# Fitting a nanobody to PaaD

The nanobody covers a patch of β-strands and an adjoining loop on the phenylacetic acid degradation protein PaaD. This surface mixes charged side chains with small polar and hydrophobic ones.

Target sequence: MTEATTQVPDDVRPNRAMMERDRASASMGLIVERDDPGHAVVSMRVRDDMTNGFHITHGGFVFALADTAFAIACNEDDRVTVAAGADISFLKSTVSGQTLTATAVRRSRVGRSGIYDVTVVDEQGDAVAEFRGRSRTTSQTF

Starting nanobody: QVQLQESGGGLVQPGGSLRLSCAASGTDDVVVLLGWYRQAPGKERELVASITRSGNTNYAESVEGRFTISRDNVKNTLYLQMNSLKPEDTAMYYCRDVVEQSWGQGTQVTVSS

Numbering is sequential along each chain rather than by an antibody scheme, and all mutations are in the binder. Initially, CDR1 lies by target R34, CDR2 meets target E33, R45 and T99, and the framework and CDR3 reach the loop bearing target Q124.

Each candidate is made from, and compared with, the best design so far, called the incumbent. All structures and binding effects are computed estimates that await experimental testing.

## Candidate 1

Problem: CDR2's S50 only grazes target E123. What does S50R do?

Solution: Predicted binding is greatly reduced, and no reliable pose emerges. Despite the nearby opposite charge, arginine may be too large to fit.

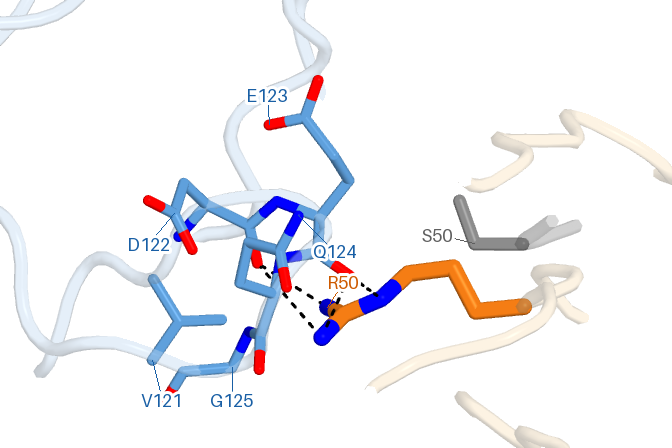
S50R near target E123 and Q124, with the old side chain gray, the new one orange and target residues blue. Dashes in these pictures mark polar contacts in a single prediction; the text counts only contacts that most of the models share.

## Candidate 2

Problem: T52 in CDR2 hydrogen-bonds to target E33. How does T52I fare?

Solution: It is predicted to impair binding severely. The nanobody's placement becomes uncertain, plausibly because isoleucine adds bulk and offers the carboxylate no hydroxyl.

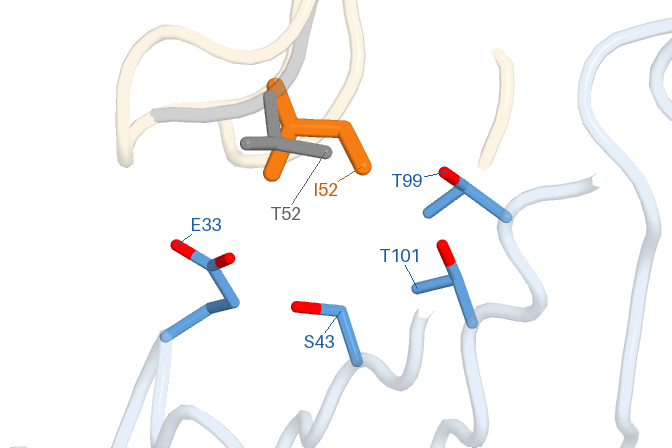
T52I beside target E33, S43, T99 and T101.

## Candidate 3

Problem: CDR1's D29 rests against target R34 in a salt bridge. What follows from D29S?

Solution: Predicted binding is improved, and D29S is carried forward. Serine only brushes target R34, and binder V30 loses its backbone hydrogen bond to that residue. The contacts do not explain the gain.

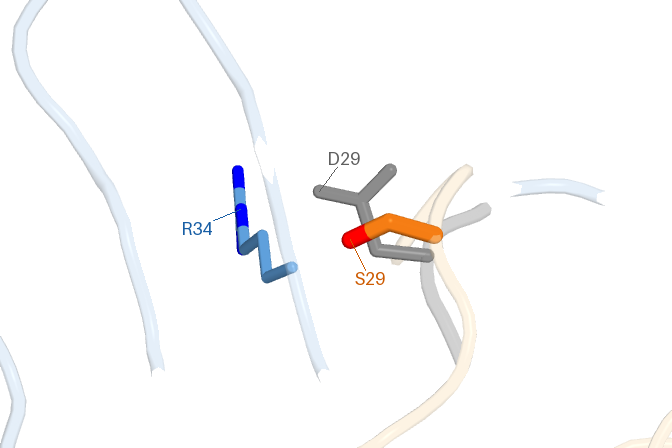
D29S beside target R34.

## Candidate 4

Problem: N56 in CDR2 hydrogen-bonds to target R45 and T99. What is the effect of N56L?

Solution: It is predicted to stabilize the complex and joins D29S in the incumbent. Leucine lies against target I31 and T99, while binder N58 gains a hydrogen bond to target R45. The benefit probably comes from covering nonpolar surface while a neighbor takes over the polar role.

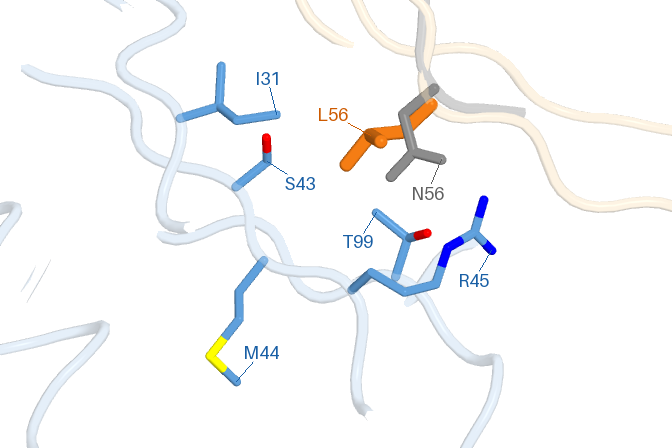
N56L among target I31, R45 and T99.

## Candidate 5

Problem: Binder R53 contacts target P9 and E33, bonding to the latter's backbone. Binder S54 also hydrogen-bonds to target E33, and CDR3's V98 skims the target loop. How do R53L, S54N and V98I fare together?

Solution: They come out far behind in the prediction, without a dependable pose. Disturbed bonding around target E33 is plausible, but no single mutation can be blamed.

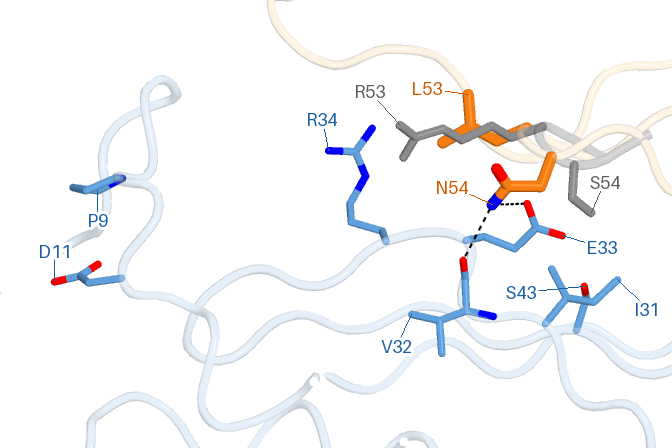
R53L and S54N near target P9, I31 and E33.

## Candidate 6

Problem: CDR3's R96 hydrogen-bonds to the backbone of target Q124. What does R96S do?

Solution: Predicted binding is essentially unchanged, so the incumbent keeps R96. Serine makes no lasting target contact, and binder R53 stops packing against target E33. Arginine's hydrogen bond appears dispensable.

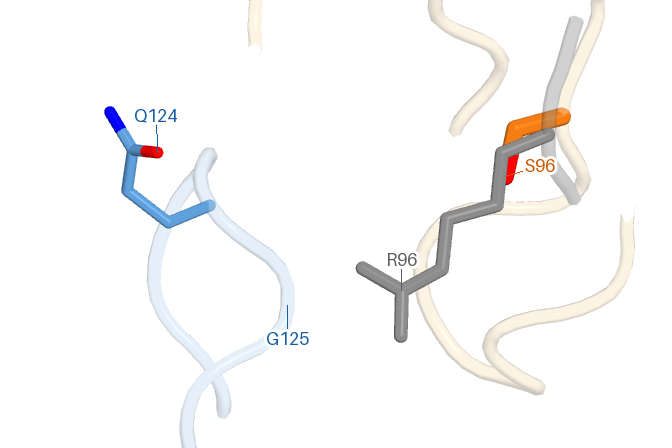
R96S near target Q124 and G125.

## Candidate 7

Problem: What if binder R96, with its bond to target Q124, becomes aromatic through R96Y?

Solution: This is predicted to be strongly deleterious. Tyrosine finds no steady partner on PaaD, and binder N58 loses its bond to target R45. Since serine is tolerated, the ring may be unsettling the surrounding fit.

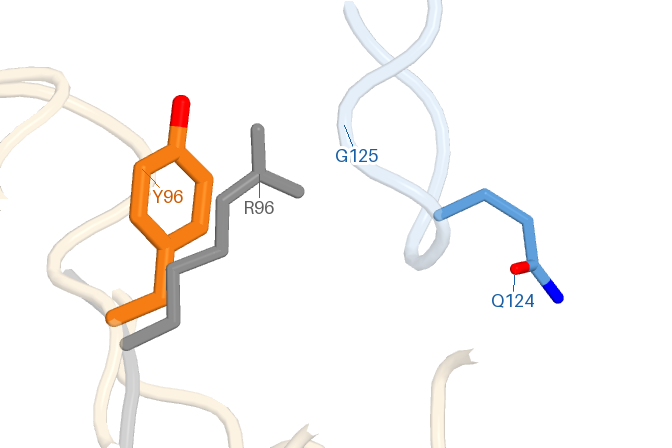
R96Y near target Q124 and G125.

## Candidate 8

Problem: Binder V32 sits against target E33 and V41, and binder T52 bonds to that glutamate. Binder N58 hydrogen-bonds to target R45, T99 and the G97 backbone, and touches E123. What do V32H, T52N and N58K do?

Solution: Predicted binding falls sharply, and the pose is unresolved. Lysine beside target R45 could replace hydrogen bonding with repulsion, though the other mutations may also contribute.

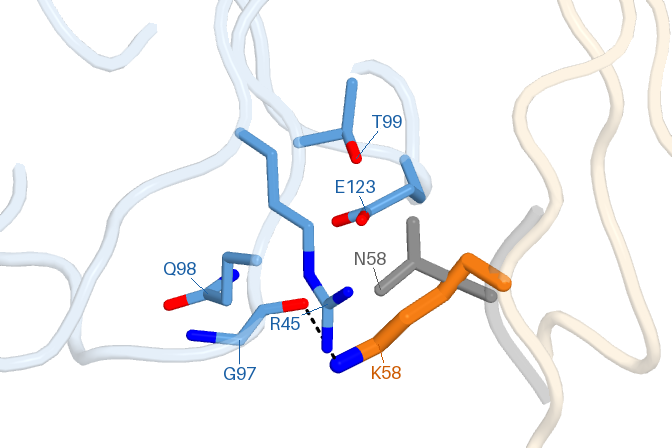
N58K among target R45, G97, T99 and E123.

## Candidate 9

Problem: In the incumbent, S29 now hydrogen-bonds to target R34. Binder V98 skims the target loop, and binder V99 grazes target T101 and T103. How do S29R, V98I and V99I fare?

Solution: Together they are predicted to improve binding, and all enter the incumbent. R29 forms a salt bridge with target D36 and lies against target R34 despite their like charges. Binder V30 regains its backbone bond to target R34, which binder V32 now contacts too. The isoleucines touch PaaD only lightly, so CDR1 seems the likelier source of the gain, though no variant isolates it.

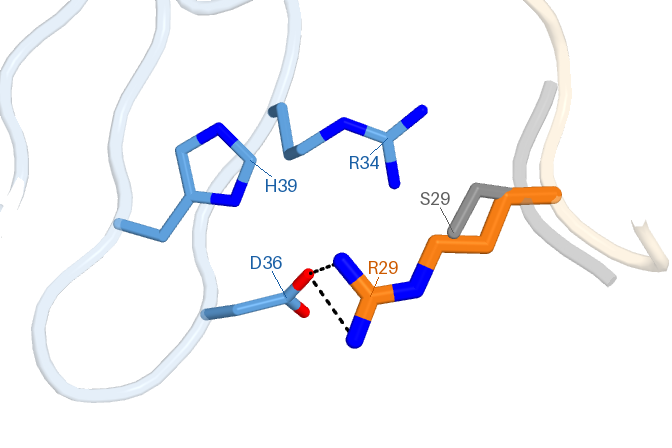
S29R beside target R34, D36 and H39.

## Candidate 10

Problem: Binder R29 pairs with target D36, binder L33 brushes target T101, V121 and D122, and binder S54 bonds to target E33. What follows from R29F, L33I and S54K?

Solution: The set is predicted to destabilize the complex greatly. F29 still contacts target R34, I33 meets target T101, and K54 bonds to the backbone of target V32. However, the salt bridge, the serine's side-chain bond and binder N58's bond to target R45 disappear, which probably outweighs the added contacts.

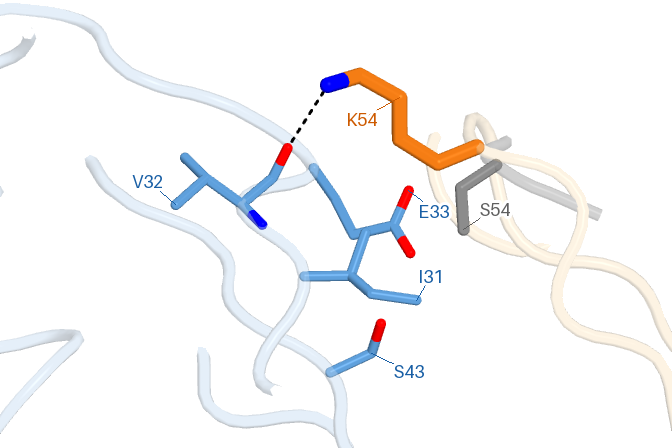
S54K beside target I31, V32 and E33.

## Candidate 11

Problem: Binder L33 and I99 lightly touch the area around target T101, while binder L56 covers target I31 and T99. What do L33K, L56I and I99L do?

Solution: Predicted binding is much reduced. K33 hydrogen-bonds to target T101 and the backbones of T99 and D122, I56 keeps leucine's partners, and L99 contacts target T101. Burying lysine's charge may be costly, and binder N58 loses its bond to target R45, but these effects cannot be separated.

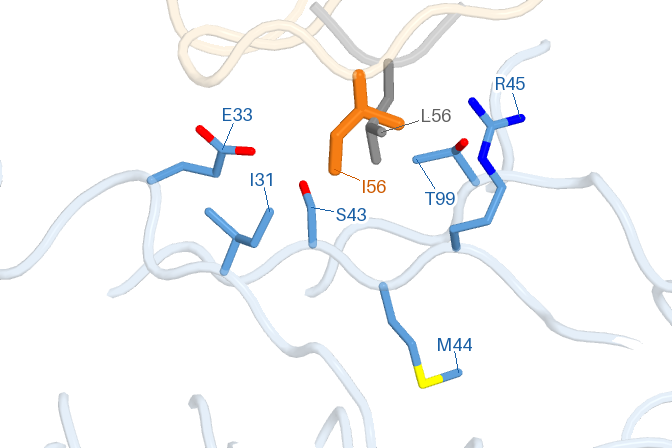
L56I among target I31, R45 and T99.

## Candidate 12

Problem: Binder L56 covers target I31 and T99, binder N58 bonds to target R45, G97 and T99, and binder I98 skims the loop. How do L56R, N58F and I98Q fare?

Solution: In the prediction they come out far behind. R56 bonds to target G29 and S43, and Q98 to the backbone of target E123. F58 retains only the packing against target E123, and binder T57 loses its backbone bond to target R45. The new bonds apparently cannot replace the old network.

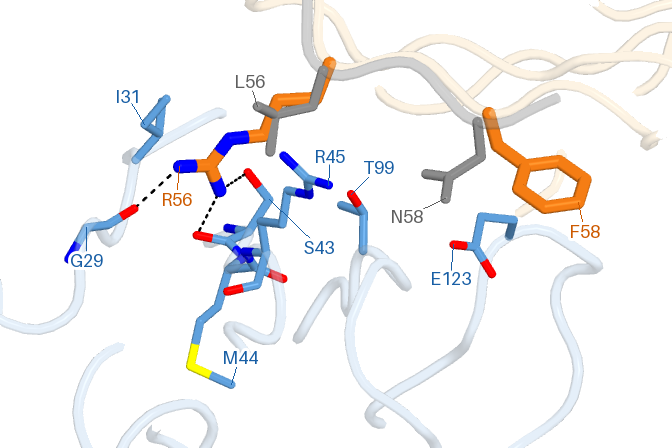
L56R and N58F near target S43, R45, T99 and E123.

## Candidate 13

Problem: Binder R96 donates a hydrogen bond to the backbone of target Q124. What does the charge reversal R96D do?

Solution: It is predicted to impair binding heavily, leaving no trustworthy pose. Because serine is tolerated, losing arginine is an insufficient explanation. Aspartate may be repelled by the loop carrying target D122 and E123.

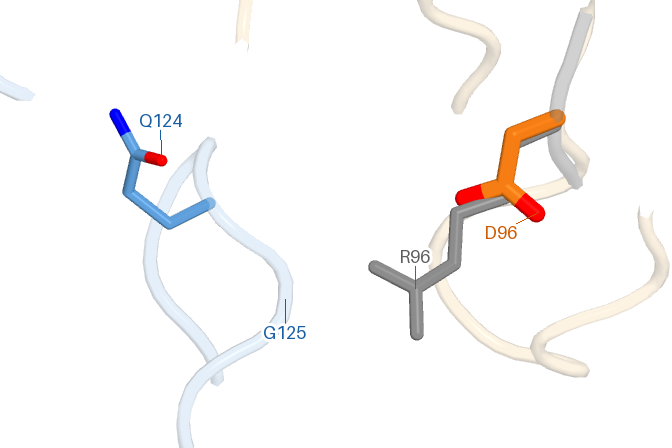
R96D overlaid on the incumbent's pose, near target Q124 and G125.

## Candidate 14

Problem: Binder T52 offers its hydroxyl to target E33. What happens with T52Y, which carries a hydroxyl on a ring?

Solution: Predicted binding drops steeply. Tyrosine contacts target E33, S43, T99 and T101, but bonds to T101 instead of E33. Binder L56 loses contact with target I31, and binder T57 and N58 lose their bonds to target R45. The ring probably pushes CDR2 out of position.

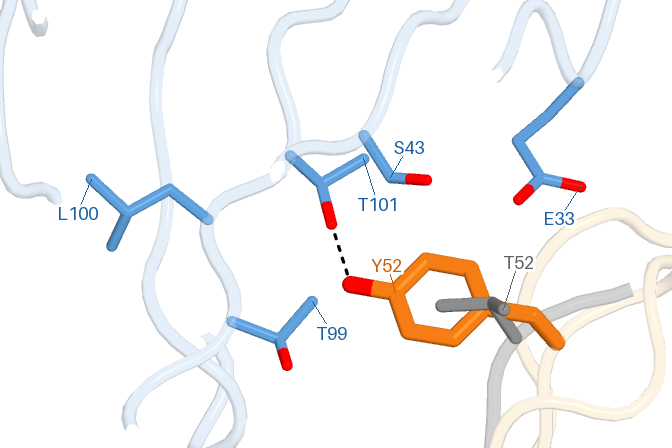
T52Y among target E33, S43, T99 and T101.

## Candidate 15

Problem: Binder S54 bonds to target E33 through backbone and side chain. How does S54T fare?

Solution: It is predicted to be deleterious. Threonine keeps those bonds and adds packing against target I31 and E33, so the contacts offer no clear explanation. Its methyl group may crowd the site.

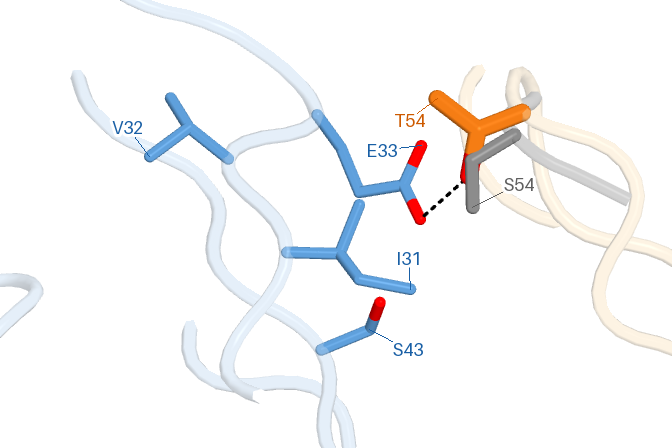
S54T beside target I31 and E33.

## Candidate 16

Problem: Binder V32 rests against target E33, R34 and V41. What is the effect of V32Q?

Solution: It is predicted to be roughly neutral, and the incumbent stays. Glutamine touches the same residues, although binder V30 loses its backbone bond to target R34. The preserved packing may explain the tolerance.

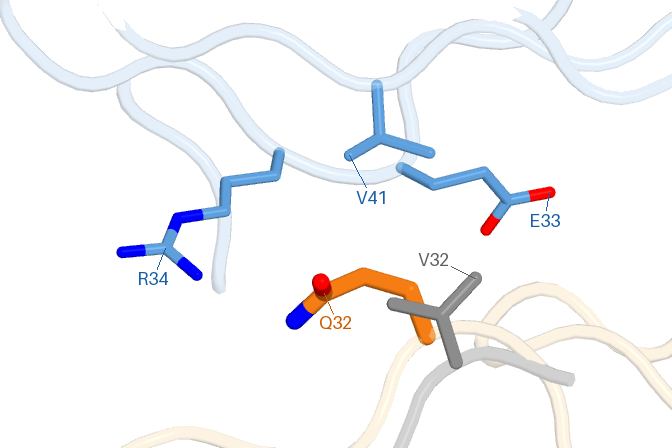
V32Q beside target E33, R34 and V41.

## Candidate 17

Problem: Binder R53 and S54 hydrogen-bond to target E33, while binder I98 skims the loop. What do R53I, S54A and I98T do?

Solution: A large loss of binding is predicted. I53 and A54 bond to target E33 only through their backbones, and T98 remains a light contact. Binder V32 loses its packing with target E33 and R34, and binder N58 its bond to target R45. Removing side-chain donors around the glutamate may contribute.

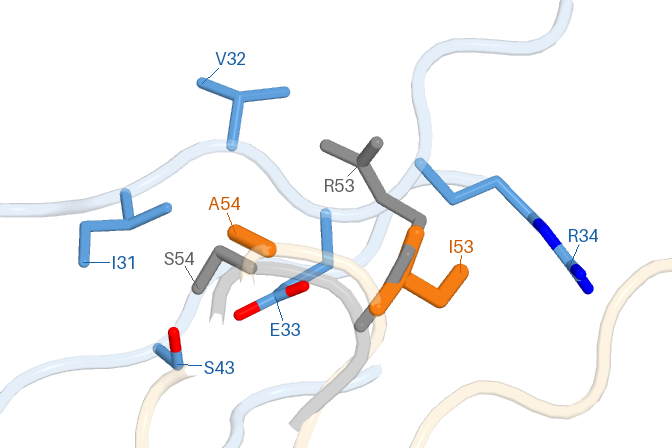
R53I and S54A near target E33 and R34.

## Candidate 18

Problem: Binder V30 bonds through its backbone to target R34, binder L56 covers target I31 and T99, and binder I98 skims the loop. How do V30I, L56R and I98D fare?

Solution: They are predicted to destabilize the complex severely, and no convincing pose results. Arginine near target R45 and aspartate near target D122 and E123 could each meet repulsion.

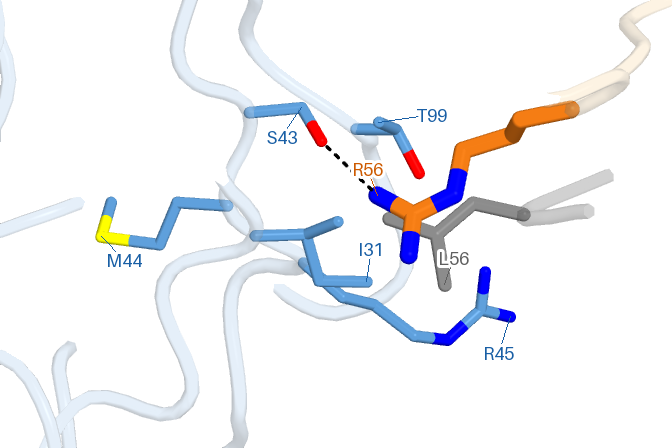
L56R among target I31, R45 and T99.

## What PaaD wants from a binder

Candidate 9 is the overall best, differing from the start by D29R, N56L, V98I and V99I. Its predicted binding is greatly improved, and its interface is modelled with confidence.

Final nanobody: QVQLQESGGGLVQPGGSLRLSCAASGTDRVVVLLGWYRQAPGKERELVASITRSGLTNYAESVEGRFTISRDNVKNTLYLQMNSLKPEDTAMYYCRDIIEQSWGQGTQVTVSS

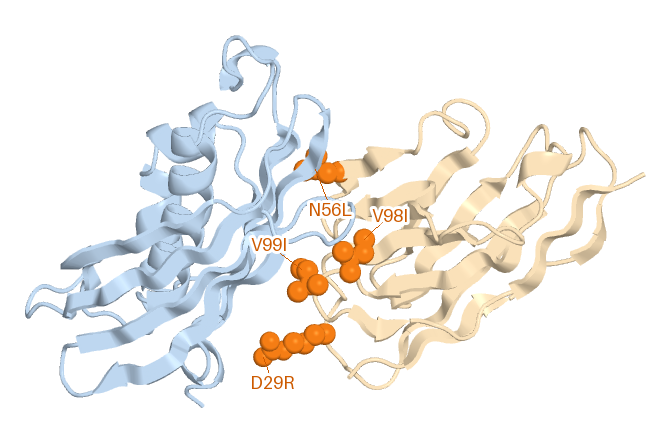
The final complex, with PaaD pale blue, the nanobody pale orange and side chains that differ from the start as orange spheres.

The predictions favor an interface centered on CDR2. The small hydroxyl side chains of binder T52 and S54 engage target E33, with binder R53 bonding to its backbone. Leucine at binder position 56 covers target I31 and T99, while binder N58 and the T57 backbone hold the polar network around target R45.

In CDR1, the favored combination has arginine at 29 reaching target D36, and binder position 32 accepts valine or glutamine. Framework Y37 and L47 meet the target loop, although neither is varied. In CDR3, position 96 accepts arginine or serine, and the isoleucines at 98 and 99 have no separately established benefit.

The predictions argue against larger side chains at binder positions 52 and 54, arginine at 50, and tyrosine or aspartate at 96. Extra contacts alone are a poor guide: several candidates gain some, lose hydrogen bonds to target E33 or R45, and come out far behind in the prediction.